# Swaps in a nanobody against an Acidaminococcaceae nucleotidyltransferase domain-containing protein

The target is a nucleotidyltransferase domain-containing protein from Acidaminococcaceae.

Target sequence: MCKMIHFKDGKYVADIKYKYIQNIVKQAEQCKHINRIMLFGSSLEERCTDKSDIDIAVFGDKTREKYLVSKEFKDFHHRVFRYDMDQEYDILYFVDGKKYEGMIMQNIYNGLEIYRRAGA

Starting nanobody, numbered sequentially along the chain: EVQLVESGGGLVQPGGSLTLSCAASGFTFSSFAMAWYRQAPGKKRELVAGILSDGTTSYMDSVKGRFTISRDNAKNSVYLQMNSLRAEDTAVYYCATSGPFLFGGAIRLKFDLWGQGTLVTVSS

Computed backbone of the complex, before any changes:
Amino acid sequence: MCKMIHFKDGKYVADIKYKYIQNIVKQAEQCKHINRIMLFGSSLEERCTDKSDIDIAVFGDKTREKYLVSKEFKDFHHRVFRYDMDQEYDILYFVDGKKYEGMIMQNIYNGLEIYRRAGA
Amino acid sequence: EVQLVESGGGLVQPGGSLTLSCAASGFTFSSFAMAWYRQAPGKKRELVAGILSDGTTSYMDSVKGRFTISRDNAKNSVYLQMNSLRAEDTAVYYCATSGPFLFGGAIRLKFDLWGQGTLVTVSS
Repeated sequence: MCKMIHFKDGKYVADIKYKYIQNIVKQAEQCKHINRIMLFGSSLEERCTDKSDIDIAVFGDKTREKYLVSKEFKDFHHRVFRYDMDQEYDILYFVDGKKYEGMIMQNIYNGLEIYRRAGA
Repeated sequence: EVQLVESGGGLVQPGGSLTLSCAASGFTFSSFAMAWYRQAPGKKRELVAGILSDGTTSYMDSVKGRFTISRDNAKNSVYLQMNSLRAEDTAVYYCATSGPFLFGGAIRLKFDLWGQGTLVTVSS
């Protein structure tokens, strides 16, 4: 169990994950191919613990195939992880502007937008 | 097949030193983060030290200044130099890697592929 703190727009995040979420936003600002990031899962819930993964969905302008080999996205992942290697993350990738369906996508769309690139 | 094989564990007196080694095979070692975890009986497994592919290191507070993680990409090996050993350092030590970044279209930032461990006992 954790405390919930206000992040933005009347939305709350687990207090124990706040610093990691701020770091994700900081590192996303350095990657021009990331358009927005949605936070979902236990980071939005009181049941969150120190051992909980941070679940994010990254929406970018590359195909999934190009994303996987991109130096810019590898550098993003390294900067996120190096902040504290004891914190674990699941990062999903989607092409921005495409519509996706399914239960996981509903969870993502109902999540919290933590980052949007200016003009995106 | 990914394999991580630890070695260098043993019995040592308090204040002593040991060097643990981990030989890796079956993946592009230079591209992946590596870590040492430890687990004492009845205790939670804990991250001792980590090293990213770019050489960035991280340590748990209780081992800072005493332990040093390093990697040798030419030998596909990661090392843990342990100095000033204490009784509370007694544990099975595991080498781990971040593993493949993809599980069904997700990238996972965690150490999820593990060796079998090497026992370190610090006792008089």

The structures and binding effects described here are computed rather than measured, and may be mistaken.

1. Arg108His + Lys110Ser is predicted to bind much more weakly than the starting design. In the original CDR3, Arg108 forms salt bridges with the target's Asp53 and Asp90, and Lys110 lies against its Glu88. The variant has no reliable bound pose. Taking two positive charges away from an acidic patch is a likely cause, though the two swaps cannot be judged separately.

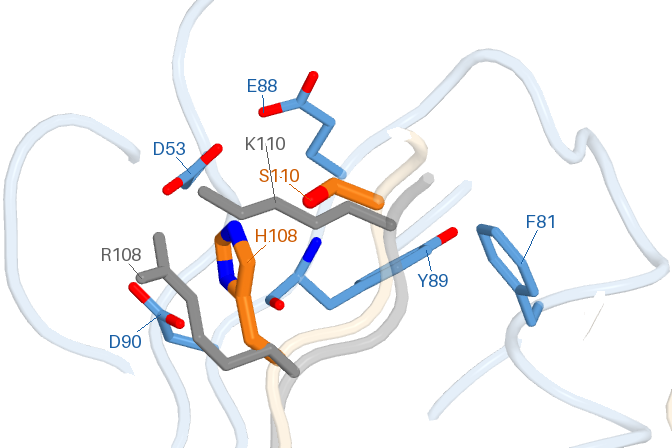
Arg108His + Lys110Ser, with old side chains in gray, new ones in orange, and target residues including Asp53, Glu88 and Asp90 in blue. Throughout, dashed lines are the polar contacts of just the one model drawn; some don't hold up in repeat predictions, and the text doesn't count them.

2. Ser98Thr + Ile107Val is predicted to boost binding and becomes the running best. In CDR3, Thr98 reaches the target's Phe81, whereas serine had no lasting contact. Val107 gives up target Leu68 but keeps Tyr67, His77 and the main-chain hydrogen bond to Ile91. Nearby, the binder's Gly105 gains a main-chain bond to target Tyr93. The shorter valine may let the loop settle along the target's strand, or threonine's methyl group may supply the gain.

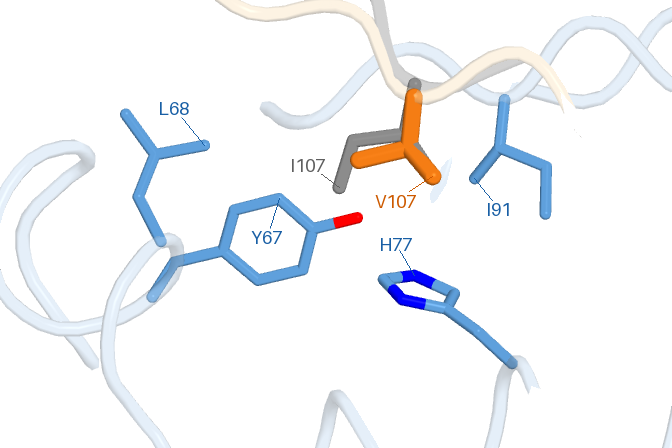
Ile107Val beside the target's Tyr67, Leu68, His77 and Ile91.

3. With Thr98Leu, the nanobody is predicted to bind more weakly than the running best. Leucine touches target Phe81 as threonine does, and the binder's Gly104 even adds a backbone hydrogen bond to target Arg64. The contacts do not explain the loss, but a compact side chain may suit this end of CDR3 better.

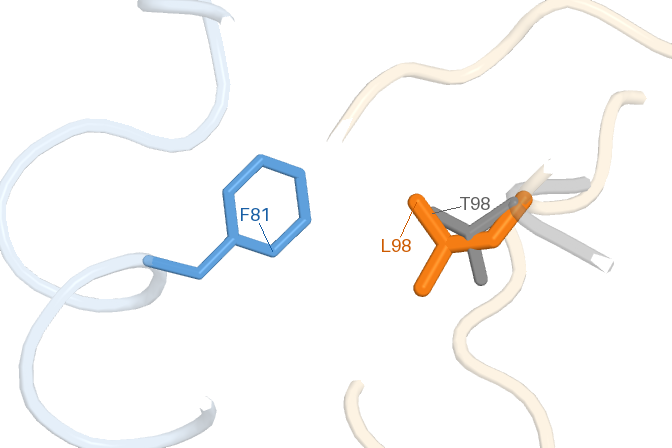
Thr98Leu next to the target's Phe81.

4. Ser58Arg is predicted to diminish binding sharply. Ser58 of CDR2 rests against the target's Met85, and with arginine there the nanobody cannot be placed with confidence. A long, charged side chain is probably hard to accommodate against the methionine.

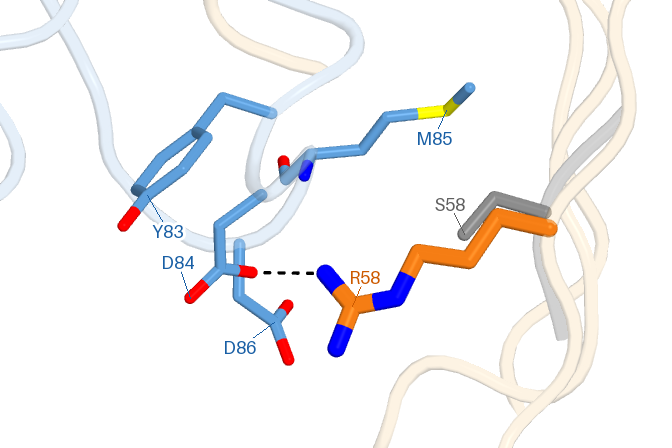
Ser58Arg with the target's Tyr83, Asp84, Met85 and Asp86.

5. Arg108Asn + Lys110Tyr is predicted to bind far more weakly. In the running best, Arg108 only grazes target Tyr89 and Asp90, while Lys110 contacts target Glu88. No dependable complex emerges for the variant. Since Arg108 has no salt bridge to lose here, the pair may matter for its overall positive charge opposite the acidic surface.

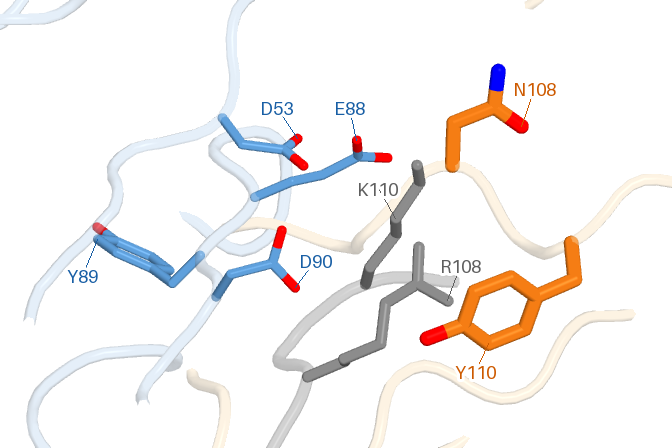
Arg108Asn + Lys110Tyr laid onto the earlier design's pose, near the target's Asp53, Glu88, Tyr89 and Asp90.

6. Ala106Arg is predicted to bind more tightly and is carried forward with Thr98 and Val107. The CDR3 alanine hardly reaches the target's Ile91 and Leu92, whereas arginine lies against Leu92 and forms a salt bridge with Asp90. The binder's Gly104 also gains a backbone hydrogen bond to target Arg64. Arginine seems well matched here, with an aliphatic stem for the leucine and a charged tip for the aspartate.

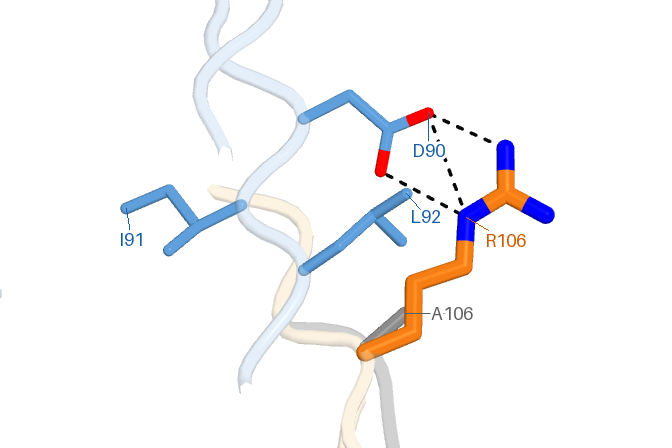
Ala106Arg alongside the target's Asp90, Ile91 and Leu92.

7. Gly50Tyr, in CDR2, is predicted to diminish binding greatly. Gly50 just brushes target Met85, and the tyrosine variant yields no trustworthy pose. The absence of a side chain probably leaves room for the target's loop that an aromatic ring would take away.

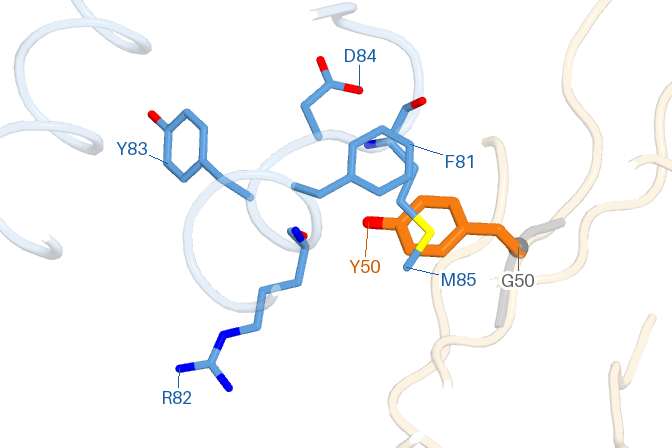
Gly50Tyr laid onto the earlier design's pose, with target residues Phe81 through Met85.

8. The variant Ser53Lys + Val107Leu is predicted to bind much more weakly. Before the swaps, Ser53 of CDR2 lightly touches target His78, and Val107 sits against target Tyr67 and His77 while its backbone bonds to Ile91. Afterward, the bound arrangement is too uncertain to read. Lysine may be unwelcome beside a helix bearing histidines and arginine, or leucine may fit less well than a beta-branched residue, which favors an extended backbone.

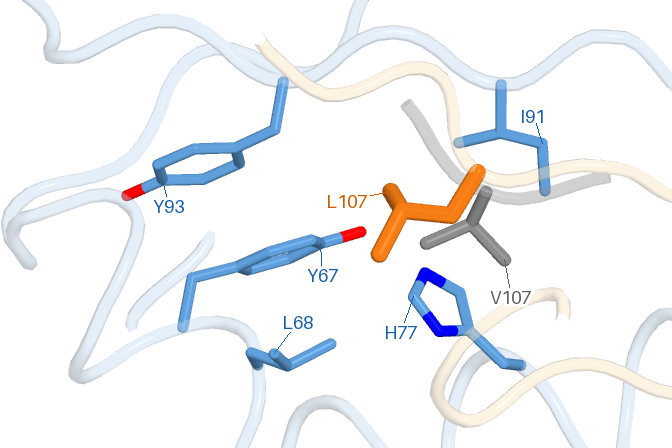
Val107Leu among the target's Tyr67, Leu68, His77, Ile91 and Tyr93.

9. Gly104Tyr + Leu109His is predicted to diminish binding severely. In CDR3, Leu109 nestles among the target's His77, Phe81, Tyr89 and Ile91. Histidine keeps most of this, including the main-chain bond to Tyr89, but loses Ile91. Tyr104 trades glycine's hydrogen bond to target Arg64 for glancing contact with Arg64 and Leu68. A polar ring in a largely hydrophobic pocket is a plausible cost, although either swap could contribute.

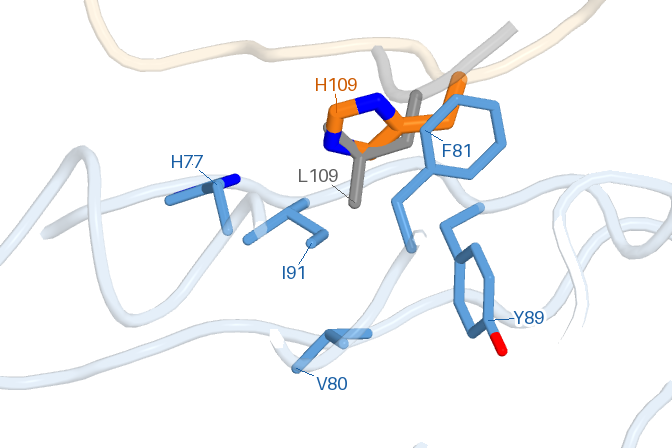
Leu109His with the target's His77, Val80, Phe81, Tyr89 and Ile91.

10. With Thr98Trp + Gly105Trp, the nanobody is predicted to bind more weakly. Trp98 adds target His78 to the existing Phe81 contact. Trp105 keeps the main-chain bond to target Tyr93 and spreads over Arg64, Leu92 and Tyr93. Elsewhere, the binder's Phe111 picks up target Met85, but its Leu52 leaves target Phe81 and its Gly104 loses the bond to Arg64. The two large rings appear to gain surface at the expense of their neighbors' fit.

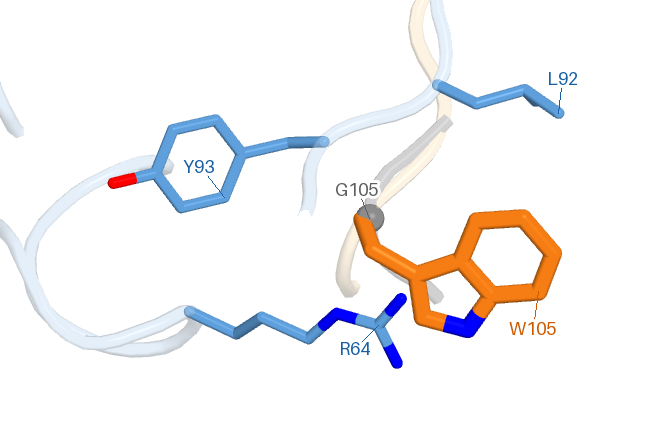
Gly105Trp near the target's Arg64, Leu92 and Tyr93.

11. Arg106Tyr is predicted to diminish binding. Tyrosine still covers target Leu92 but cannot replace the salt bridge to Asp90. Taken with the alanine comparison, this suggests that charge is an important part of arginine's advantage here.

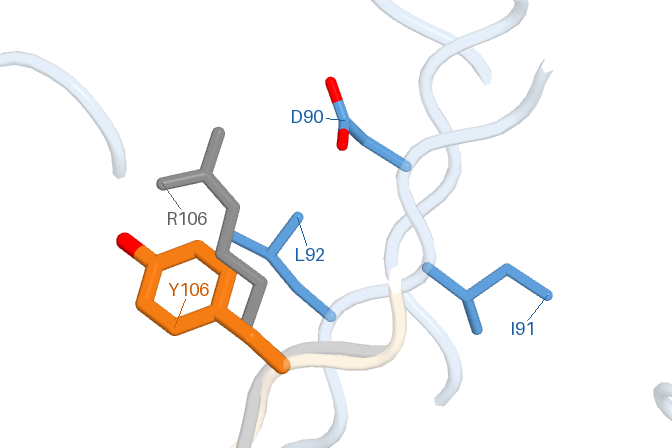
Arg106Tyr beside the target's Asp90, Ile91 and Leu92.

12. Ser58Gly leaves predicted binding essentially unchanged, and the running best keeps serine. Contact with target Met85 becomes marginal once the side chain is gone. That contact therefore seems to be worth little, and the earlier trouble with arginine more likely comes from added bulk or charge.

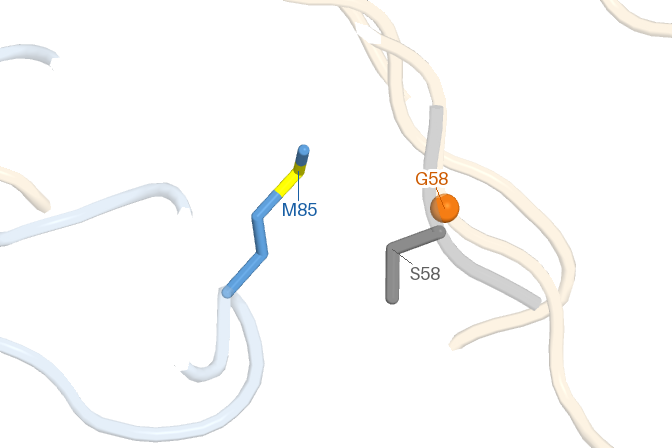
Ser58Gly next to the target's Met85.

13. Gly104Pro is predicted to bind much more tightly and becomes the running best. Glycine's backbone hydrogen bond to target Arg64 gives way to packing of proline against the same residue, and the binder's Arg108 recovers its salt bridge to target Asp90. Proline restricts the backbone where glycine leaves it flexible, so it may hold CDR3 in a shape that suits the target.

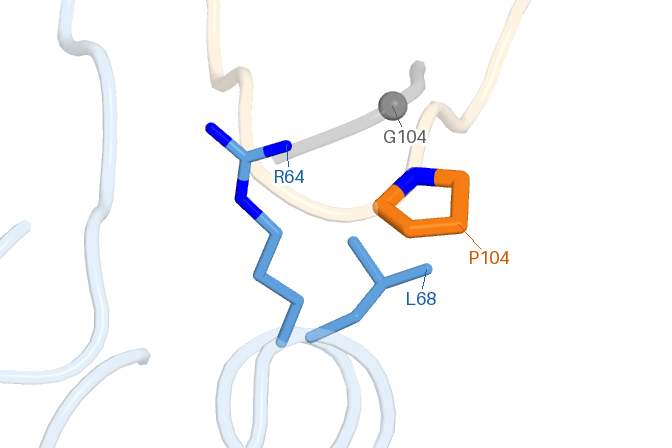
Gly104Pro with the target's Arg64 and Leu68.

14. Ser58Pro + Leu102Thr is predicted to diminish binding greatly. Pro58 still meets target Met85, but Thr102 in CDR3 loses leucine's hold on target Leu68, and the bridge from binder Arg108 to target Asp90 disappears. A new hydrogen bond from binder Tyr37 to target Asp86 and a contact from binder Phe111 to Met85 do not compensate. The lost hydrophobic contact, strain from proline in CDR2, or both could be responsible.

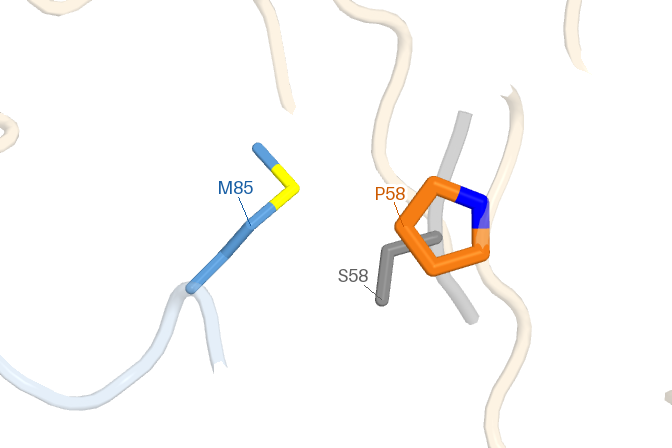
Ser58Pro beside the target's Met85.

15. Leu109Phe is predicted to bind far more weakly. Like leucine, phenylalanine contacts the target's His77, Phe81, Tyr89 and Ile91 and makes the main-chain bond to Tyr89, so the contacts offer no explanation. Together with the histidine variant, the result hints that this pocket prefers a branched aliphatic shape to a flat ring.

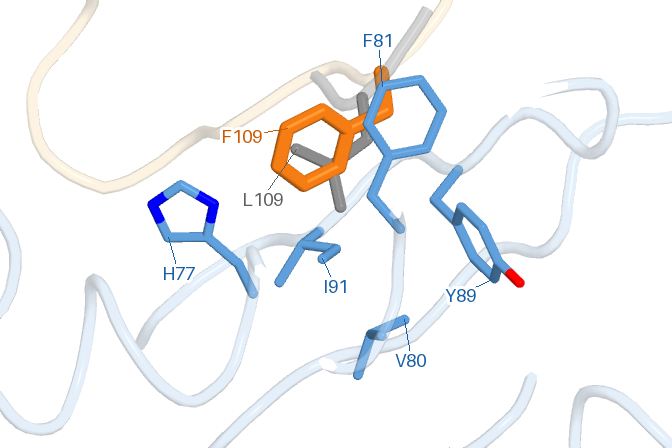
Leu109Phe among the target's His77, Val80, Phe81, Tyr89 and Ile91.

16. Pro104Tyr is predicted to diminish binding. Tyrosine keeps contact with target Arg64 and extends to Glu65, but the binder's Arg108 loses its salt bridge to target Asp90. This fits the idea that backbone restraint matters more at this position than extra surface.

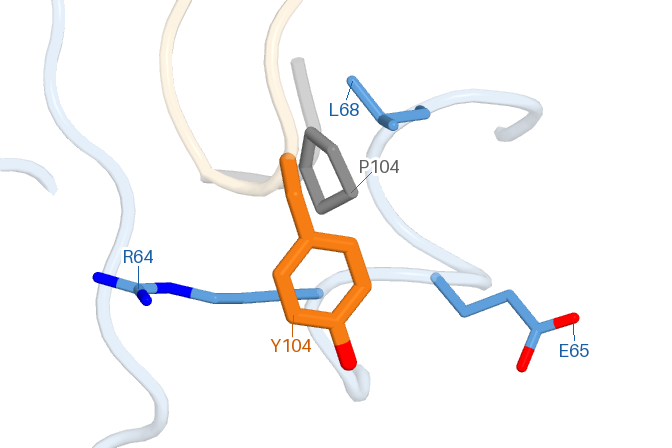
Pro104Tyr near the target's Arg64, Glu65 and Leu68.

The best design overall is variant 13, which carries Ser98Thr + Gly104Pro + Ala106Arg + Ile107Val. Its interface is modelled with confidence, and it is predicted to bind much more tightly than the starting nanobody.

Final sequence: EVQLVESGGGLVQPGGSLTLSCAASGFTFSSFAMAWYRQAPGKKRELVAGILSDGTTSYMDSVKGRFTISRDNAKNSVYLQMNSLRAEDTAVYYCATTGPFLFPGRVRLKFDLWGQGTLVTVSS

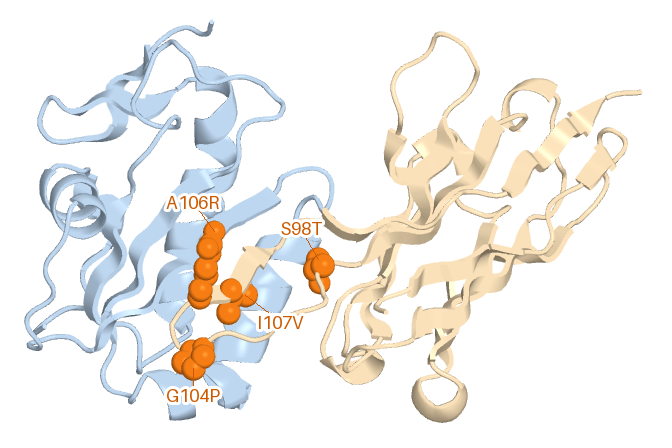
The whole final complex, with the target in pale blue, the binder in pale orange and the side chains that differ from the start as orange spheres.

Against this target, the predictions favor a CDR3 that runs along a target strand, with the backbones of binder Gly105, Val107 and Leu109 bonded to target Tyr93, Ile91 and Tyr89. Its hydrophobic side chains do best as valine at 107 and leucine at 109, with Leu102 against target Leu68 and a compact Thr98 against target Phe81, although the gains from Thr98 and Val107 are never separated. Positive charge is favored at binder positions 106, 108 and 110, facing the target's Asp53, Glu88 and Asp90. Proline at 104 gives the largest predicted gain, probably by steadying the loop. In CDR2, Leu52, Ser53, Asp54 and Thr56 meet the target helix around His78 and Arg82, while small residues are favored at 50 and 58 beside target Met85.

The predictions argue against stripping the basic residues from CDR3, putting a ring at 109, or adding bulk at 50, 58 or 98. On this surface they favor matching charge and a close fit over larger side chains that simply touch more of the target.